The target is a DUF4224 domain-containing protein from Pseudomonadota.

Target sequence: MALQSETLTSEELTVITGGSRRKDQVDWLKSNHWIYHTTRAGDPVVGRLYARLKLSGINPGKLAGSGGWDMDLEKVR

Starting binder sequence: SNESPEDAEASLELHLAELGAVRSVVIKLKAMGKKEALAQLRADFREFGPLIRARLDATPGFEKLKARIRAAIDEVQAMLDSQ

Predicted starting complex, target first:
Amino acid sequence: MALQSETLTSEELTVITGGSRRKDQVDWLKSNHWIYHTTRAGDPVVGRLYARLKLSGINPGKLAGSGGWDMDLEKVR
Amino acid sequence: SNESPEDAEASLELHLAELGAVRSVVIKLKAMGKKEALAQLRADFREFGPLIRARLDATPGFEKLKARIRAAIDEVQAMLDSQ
Repeated sequence: MALQSETLTSEELTVITGGSRRKDQVDWLKSNHWIYHTTRAGDPVVGRLYARLKLSGINPGKLAGSGGWDMDLEKVR
Repeated sequence: SNESPEDAEASLELHLAELGAVRSVVIKLKAMGKKEALAQLRADFREFGPLIRARLDATPGFEKLKARIRAAIDEVQAMLDSQ
């Protein structure tokens, strides 16, 4: 049990995508241009390191009312 | 194994694609002189690189694809260490 899961859980995907249904999660990932894969059962799969990087371009509270949702590296410290 | 060959291969390909994205970010951050962001990414990679290697070691088969992933990990690590 020393290995951490290197991919996101269903619950983490629910938080990120705003949807609990697999199809809705996949649709969100596709529409937002995330790198992902779906299993034969239809479960979305996203890498944890990739997700951390993808989300780091959205600062805490995402500059509410002042900016878009893009991954703007000029804003990264 | 209880994972289908298709799902196992797709998981490995995801790791390769993920490492490509990390590599691109490293290149851009270096070009922009974002030293704090690079230091944080280096720290993150120290945490997660070994997790990816452990998955490869635990996954039978796909030796050509796994070799590509190991090379990608080595490249990203070298790029982060060269600054």

Every structure and effect described here comes from computational prediction rather than measurement.

## Variant 1: D44S

Asp44, in the binder's second helix, formed a salt bridge with the target's Arg52. Replacing it with serine was predicted to be tolerated, and the starting design remained the baseline. Ser44 only grazed target Leu49 and Arg52, which suggests that this salt bridge was dispensable.

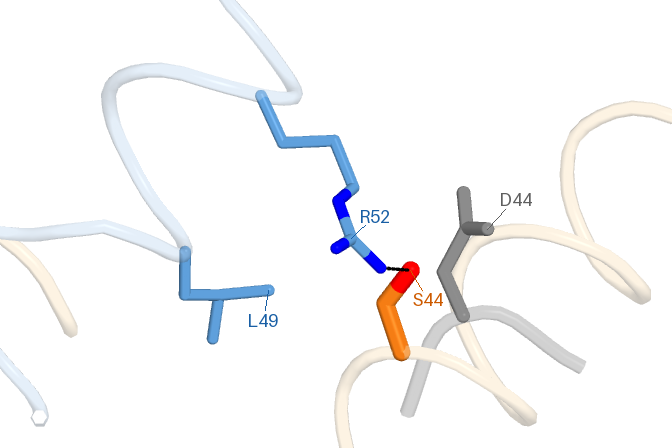
D44S beside target Leu49 and Arg52, with the old side chain in gray, the new one in orange and target residues in blue. Here and below, any dashes link polar atoms that lie close in one sampled model; the description keeps to bonds found in a majority of the models.

## Variant 2: A10G

In the binder's first helix, Ala10 rested against target His37. With glycine there, predicted affinity was higher, and A10G joined the baseline. Gly10 made little contact with His37, while binder Glu6 gained contact with target Arg40 and binder Glu18 with target Gly47. Binder Phe48 lost touch with target Arg52. Glycine usually costs helix stability, but removing the methyl group may have let this helix settle closer.

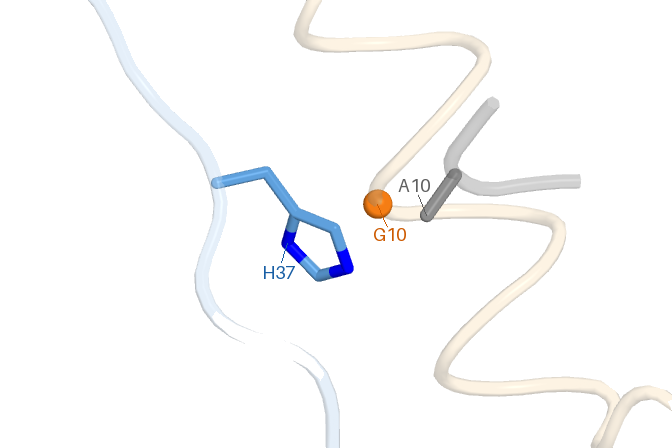
A10G next to the target's His37.

## Variant 3: E18F

Binder Glu18 lay against target Gly47 and Tyr50 and hydrogen-bonded to the backbone of Leu49 and Tyr50. Phenylalanine in its place was predicted to impair binding severely and was not kept. The binder could no longer be placed reliably, so the new contacts are unknown. A bulky ring that cannot make those hydrogen bonds probably fits this polar spot poorly.

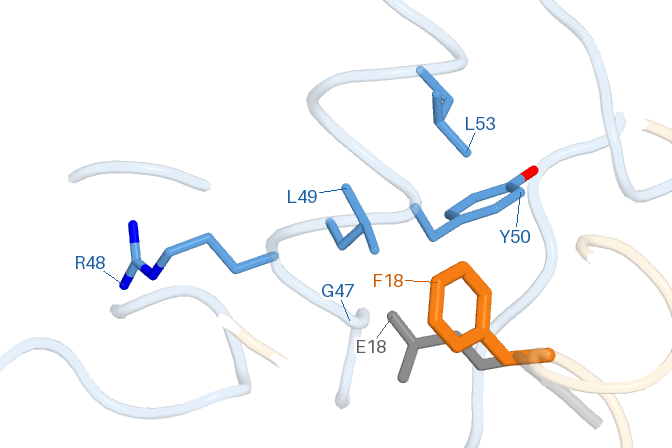
E18F with target Gly47, Arg48, Leu49, Tyr50 and Leu53.

## Variant 4: A21M

Methionine replaced the binder's Ala21, which had only brushed target Ile35 and Tyr50. Predicted affinity was essentially unchanged, and the baseline kept alanine. Met21 reached far enough to lean on Tyr50, so there appeared to be room here but little reward for filling it.

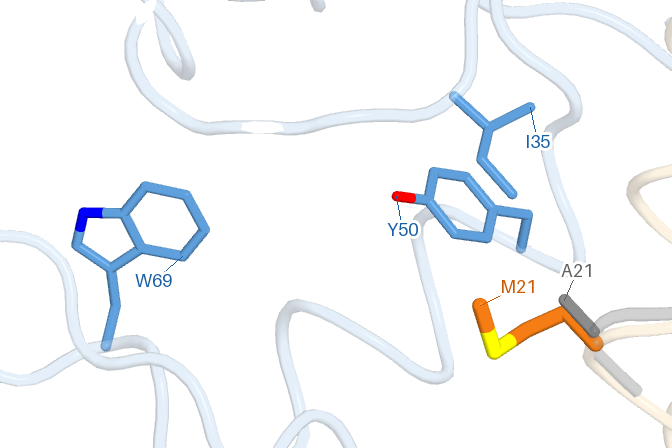
A21M with target Ile35, Tyr50 and Trp69.

## Variant 5: V22A

One residue along, binder Val22 sat against target Leu49. Trimming it to alanine was predicted to be neutral, and valine stayed. Ala22 made only glancing contact with target Leu49 and Leu53, while binder Phe48 regained target Arg52. Either the valine contributed little or the restored contact made up for it.

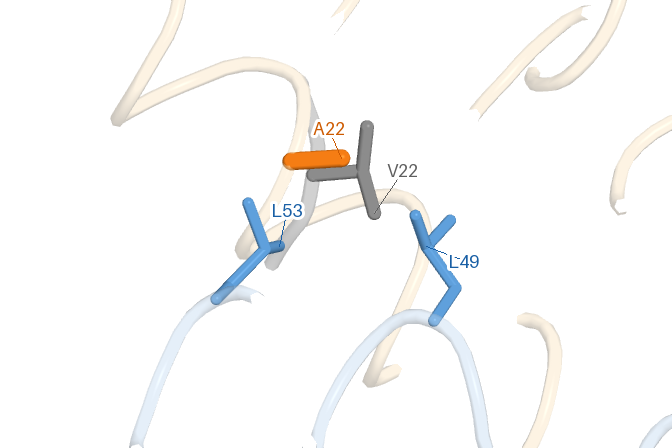
V22A near the target's Leu49 and Leu53.

## Variant 6: L14K

Leu14, in the binder's first helix, nestled among target Ile35, Tyr36, His37, Val45 and Val46. The lysine variant was expected to be a far weaker binder and was set aside. No dependable arrangement of the complex emerged. The likely cause is the cost of burying a charge in a largely hydrophobic patch.

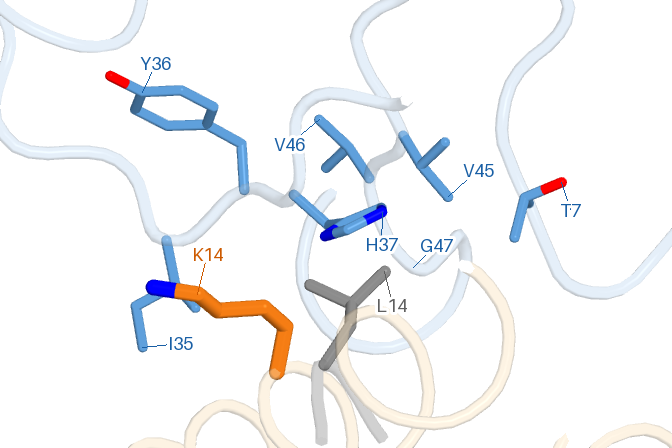
L14K amid target residues including Ile35, Tyr36, His37, Val45 and Val46.

## Variant 7: S11V

Binder Ser11 lay just within reach of target His37. Substituting valine was predicted to strengthen binding greatly, and S11V was carried forward with A10G. Val11 also scarcely met His37, so direct contacts do not explain the gain. Elsewhere, binder Val25 picked up target Trp69, and binder Phe48 traded target Leu49 for Arg52, hinting at a shift in how the binder sat.

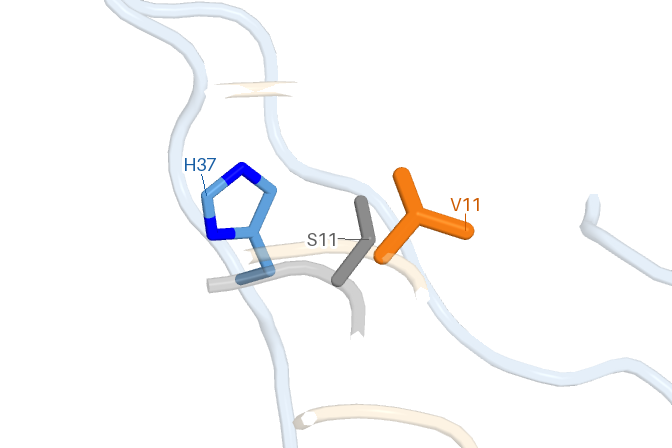
S11V alongside target His37.

## Variant 8: E36D

Early in the binder's second helix, Glu36 lay along target Arg77 and formed a salt bridge with it. The shorter aspartate was predicted to be tolerated, leaving the baseline as it was. Asp36 lost the packing but preserved the salt bridge, and binder Lys28 gained contact with target Trp69. Side-chain length seemed to matter little here.

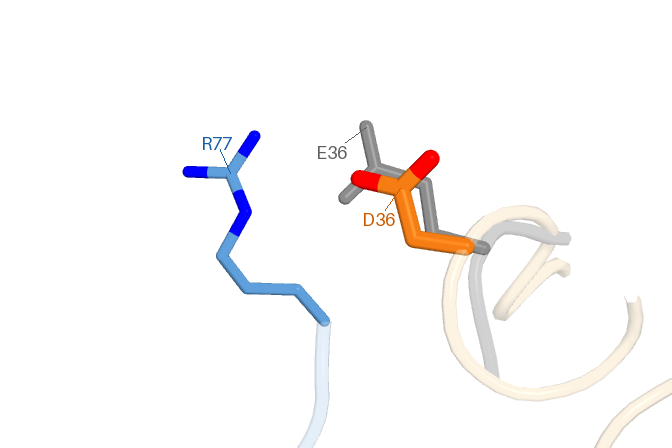
E36D and the target's Arg77.

## Variant 9: G10S

This substitution put serine at the binder's Gly10, which only skimmed target His37. Predicted affinity was much lower, so glycine was retained. Ser10 hydrogen-bonded to His37, including through backbone atoms, yet evidently to no net benefit. Since alanine also trailed glycine, a plausible reading is that even a small side chain obstructs the helix's close approach.

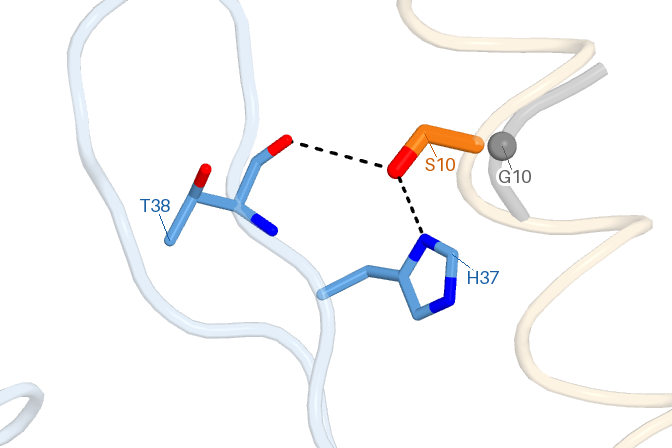
G10S beside target His37 and Thr38.

## Variant 10: E47P

Proline replaced binder Glu47, a salt-bridge partner of target Arg52. The substitution was predicted to weaken binding and was dropped. Pro47 had no consistent contact with the target. Despite some gains elsewhere, binder Val25, Phe48 and Arg55 lost their packing against target Trp69, Arg52 and Glu6, respectively. The missing charge, a proline distorting the middle of the helix, or both could be responsible.

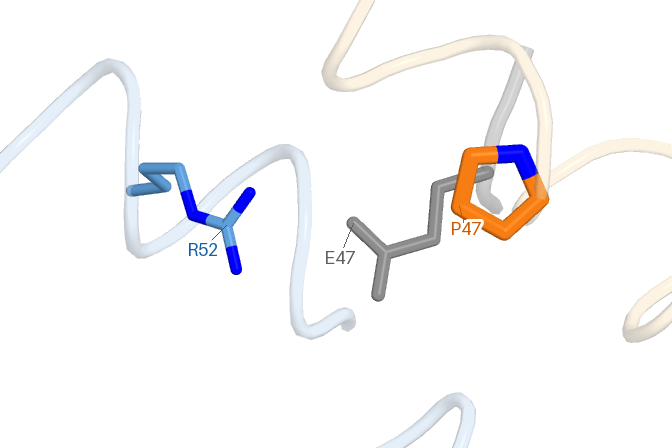
E47P near the target's Arg52.

## Variant 11: L14I

Binder Leu14, still surrounded by target Ile35, Tyr36, His37, Val45 and Val46, was exchanged for its isomer isoleucine. This was predicted to be damaging, and leucine stayed. Ile14 lost Ile35 but kept the other neighbors, while binder Val25 and Leu41 parted from target Trp69 and Leu53, respectively. The penalty was milder than with lysine, suggesting that the patch needs hydrophobicity and also discriminates by shape.

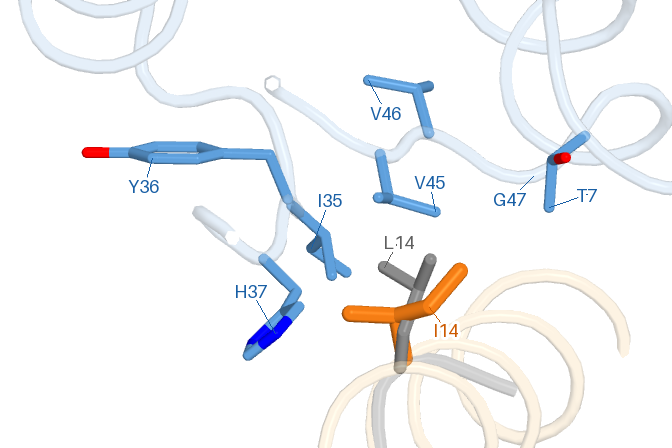
L14I among target residues including Ile35, Tyr36, His37, Val45 and Val46.

## Variant 12: F48I

Phe48, in the binder's second helix, leaned on target Arg48 and Arg52. Isoleucine there was predicted to improve binding, and F48I entered the baseline. Ile48 touched both arginines and also target Leu49, while binder Leu51 gained contact with target Gln4. The compact aliphatic side chain may fit between the leucine and the arginine stems more comfortably than a ring.

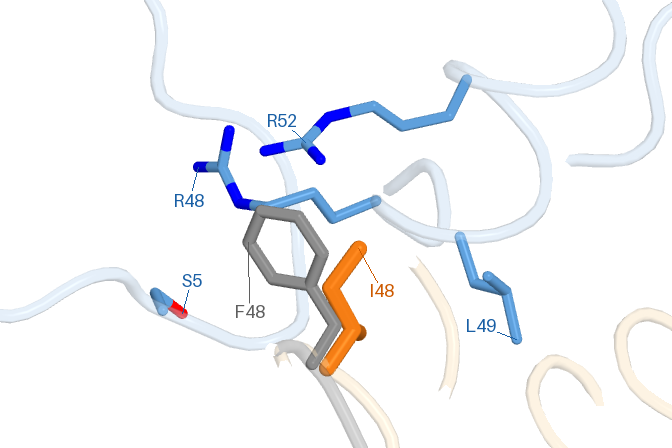
F48I with target Ser5, Arg48, Leu49 and Arg52.

## Variant 13: A17L

The binder's Ala17, in contact with target Ile35, was enlarged to leucine. Predicted affinity stayed about level, and the substitution was not adopted. Leu17 met the same isoleucine, binder Ser4 reached target Arg40, and binder His15 gained a hydrogen bond to target Glu6. Alanine apparently already supplied the useful contact at this position.

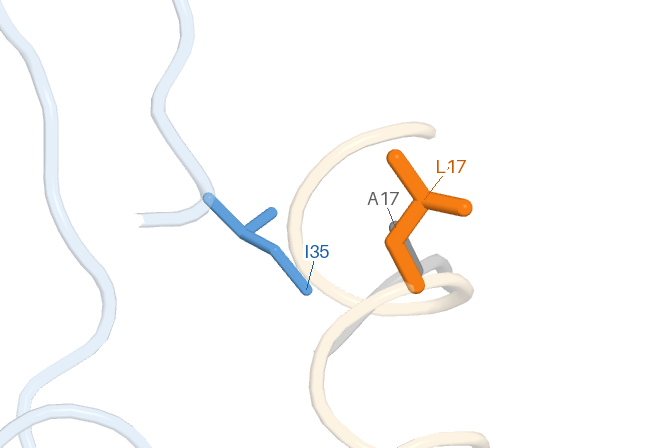
A17L next to target Ile35.

## Variant 14: A37P

Binder Ala37 made only faint contact with target Val76 and Arg77. Proline was predicted to be tolerated there, though it did not displace the baseline. Pro37 sat more snugly against both residues. Unlike position 47, this site lies near the start of the helix, where proline is generally easier to accommodate.

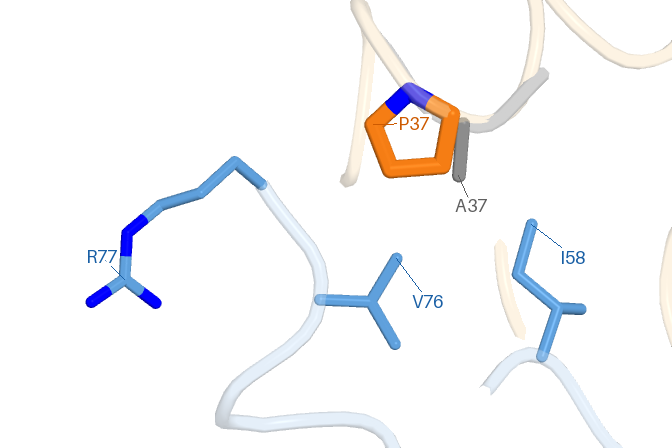
A37P with target Ile58, Val76 and Arg77.

## Variant 15: I52E

Farther along the second helix, binder Ile52 rested on target Glu6. Swapping it for glutamate was predicted to be highly damaging, and isoleucine remained. The resulting complex was too uncertain for its contacts to be read. Repulsion from the target's glutamate is a likely cause, perhaps compounded by lost hydrophobic packing.

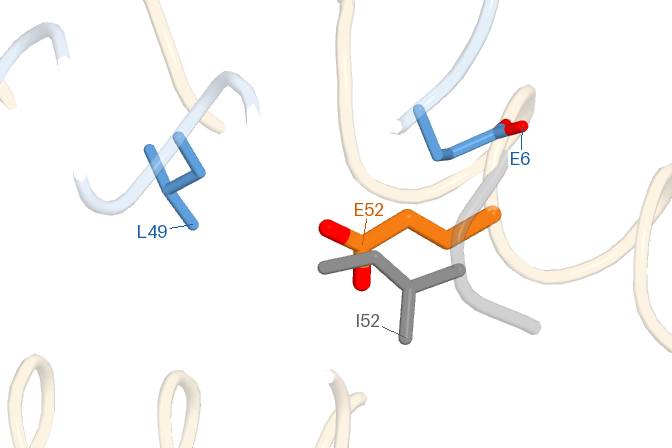
I52E near target Glu6 and Leu49.

## Variant 16: H15D

Binder His15 touched the same target Glu6 from the first helix. With aspartate in its place, the design was expected to be a much weaker binder and was discarded. Asp15 held no lasting contact with the target, although binder Ile48 now reached Glu6. As with I52E, bringing a negative charge toward this glutamate was probably unfavorable.

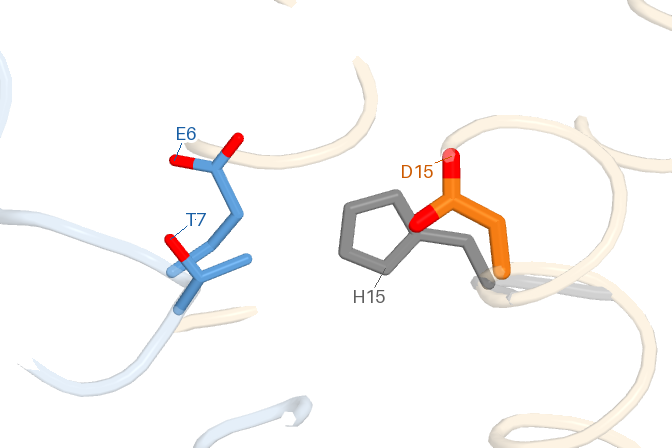
H15D beside target Glu6 and Thr7.

## Variant 17: F45I

Isoleucine replaced the binder's Phe45, which lay against target Leu49. Binding was predicted to be much the same, so the baseline kept phenylalanine. Ile45 maintained the Leu49 contact, suggesting that a hydrophobic side chain can serve here without being aromatic.

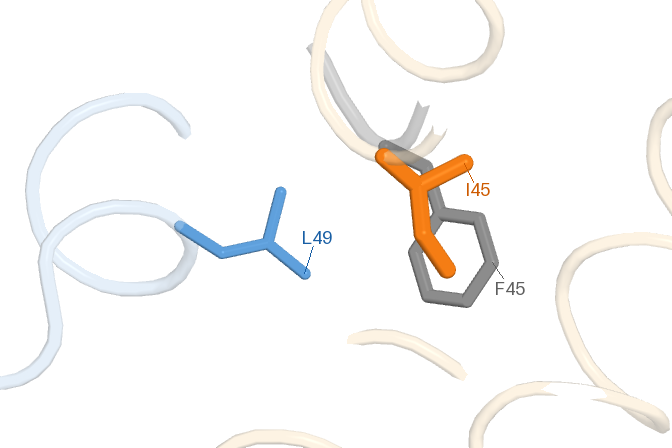
F45I and the target's Leu49.

## Variant 18: L51F

Binder Leu51 contacted Gln4 and Glu6 near the start of the target chain. Changing it to phenylalanine left predicted affinity about where it was, and the substitution was not carried forward. Phe51 kept Glu6 and exchanged Gln4 for Ser5, seemingly an even trade along this target loop.

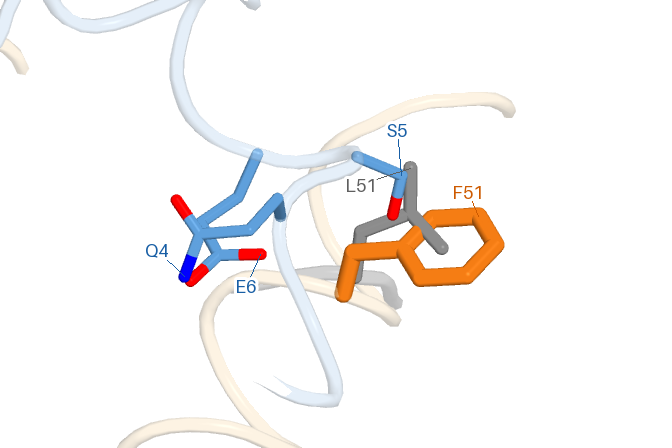
L51F with target Gln4, Ser5 and Glu6.

## The final design

The best design overall combined A10G, S11V and F48I, and it was expected to be a far stronger binder than the starting sequence. Its interface was predicted with confidence.

Final binder sequence: SNESPEDAEGVLELHLAELGAVRSVVIKLKAMGKKEALAQLRADFREIGPLIRARLDATPGFEKLKARIRAAIDEVQAMLDSQ

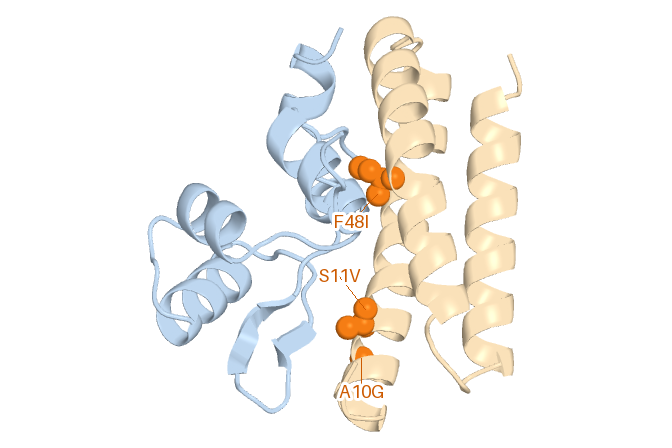
The final complex, with the target in pale blue, the binder in pale orange and the side chains that differ from the start as orange spheres.

## What this target wants from a binder

On the binder's first helix, the predictions favor Leu14 in the hydrophobic patch around target Ile35, Val45 and Val46, and Glu18 hydrogen-bonded to the backbone of target Leu49 and Tyr50. Near target His37, they prefer glycine at binder position 10 and valine over serine at 11. On the second helix, they favor isoleucine over phenylalanine at 48, against target Arg48, Leu49 and Arg52, and keeping binder Glu47 paired with that last arginine. Binder His15 and Ile52 are worth retaining beside target Glu6.

The predictions argue against acidic residues at binder positions 15 and 52, lysine or even isoleucine at 14, an aromatic ring at 18, a side chain at 10 and proline at 47. Positions 17, 21, 22, 36, 37, 44, 45 and 51 each accepted the one substitution tried, making them the likeliest places to vary the binder at little predicted cost.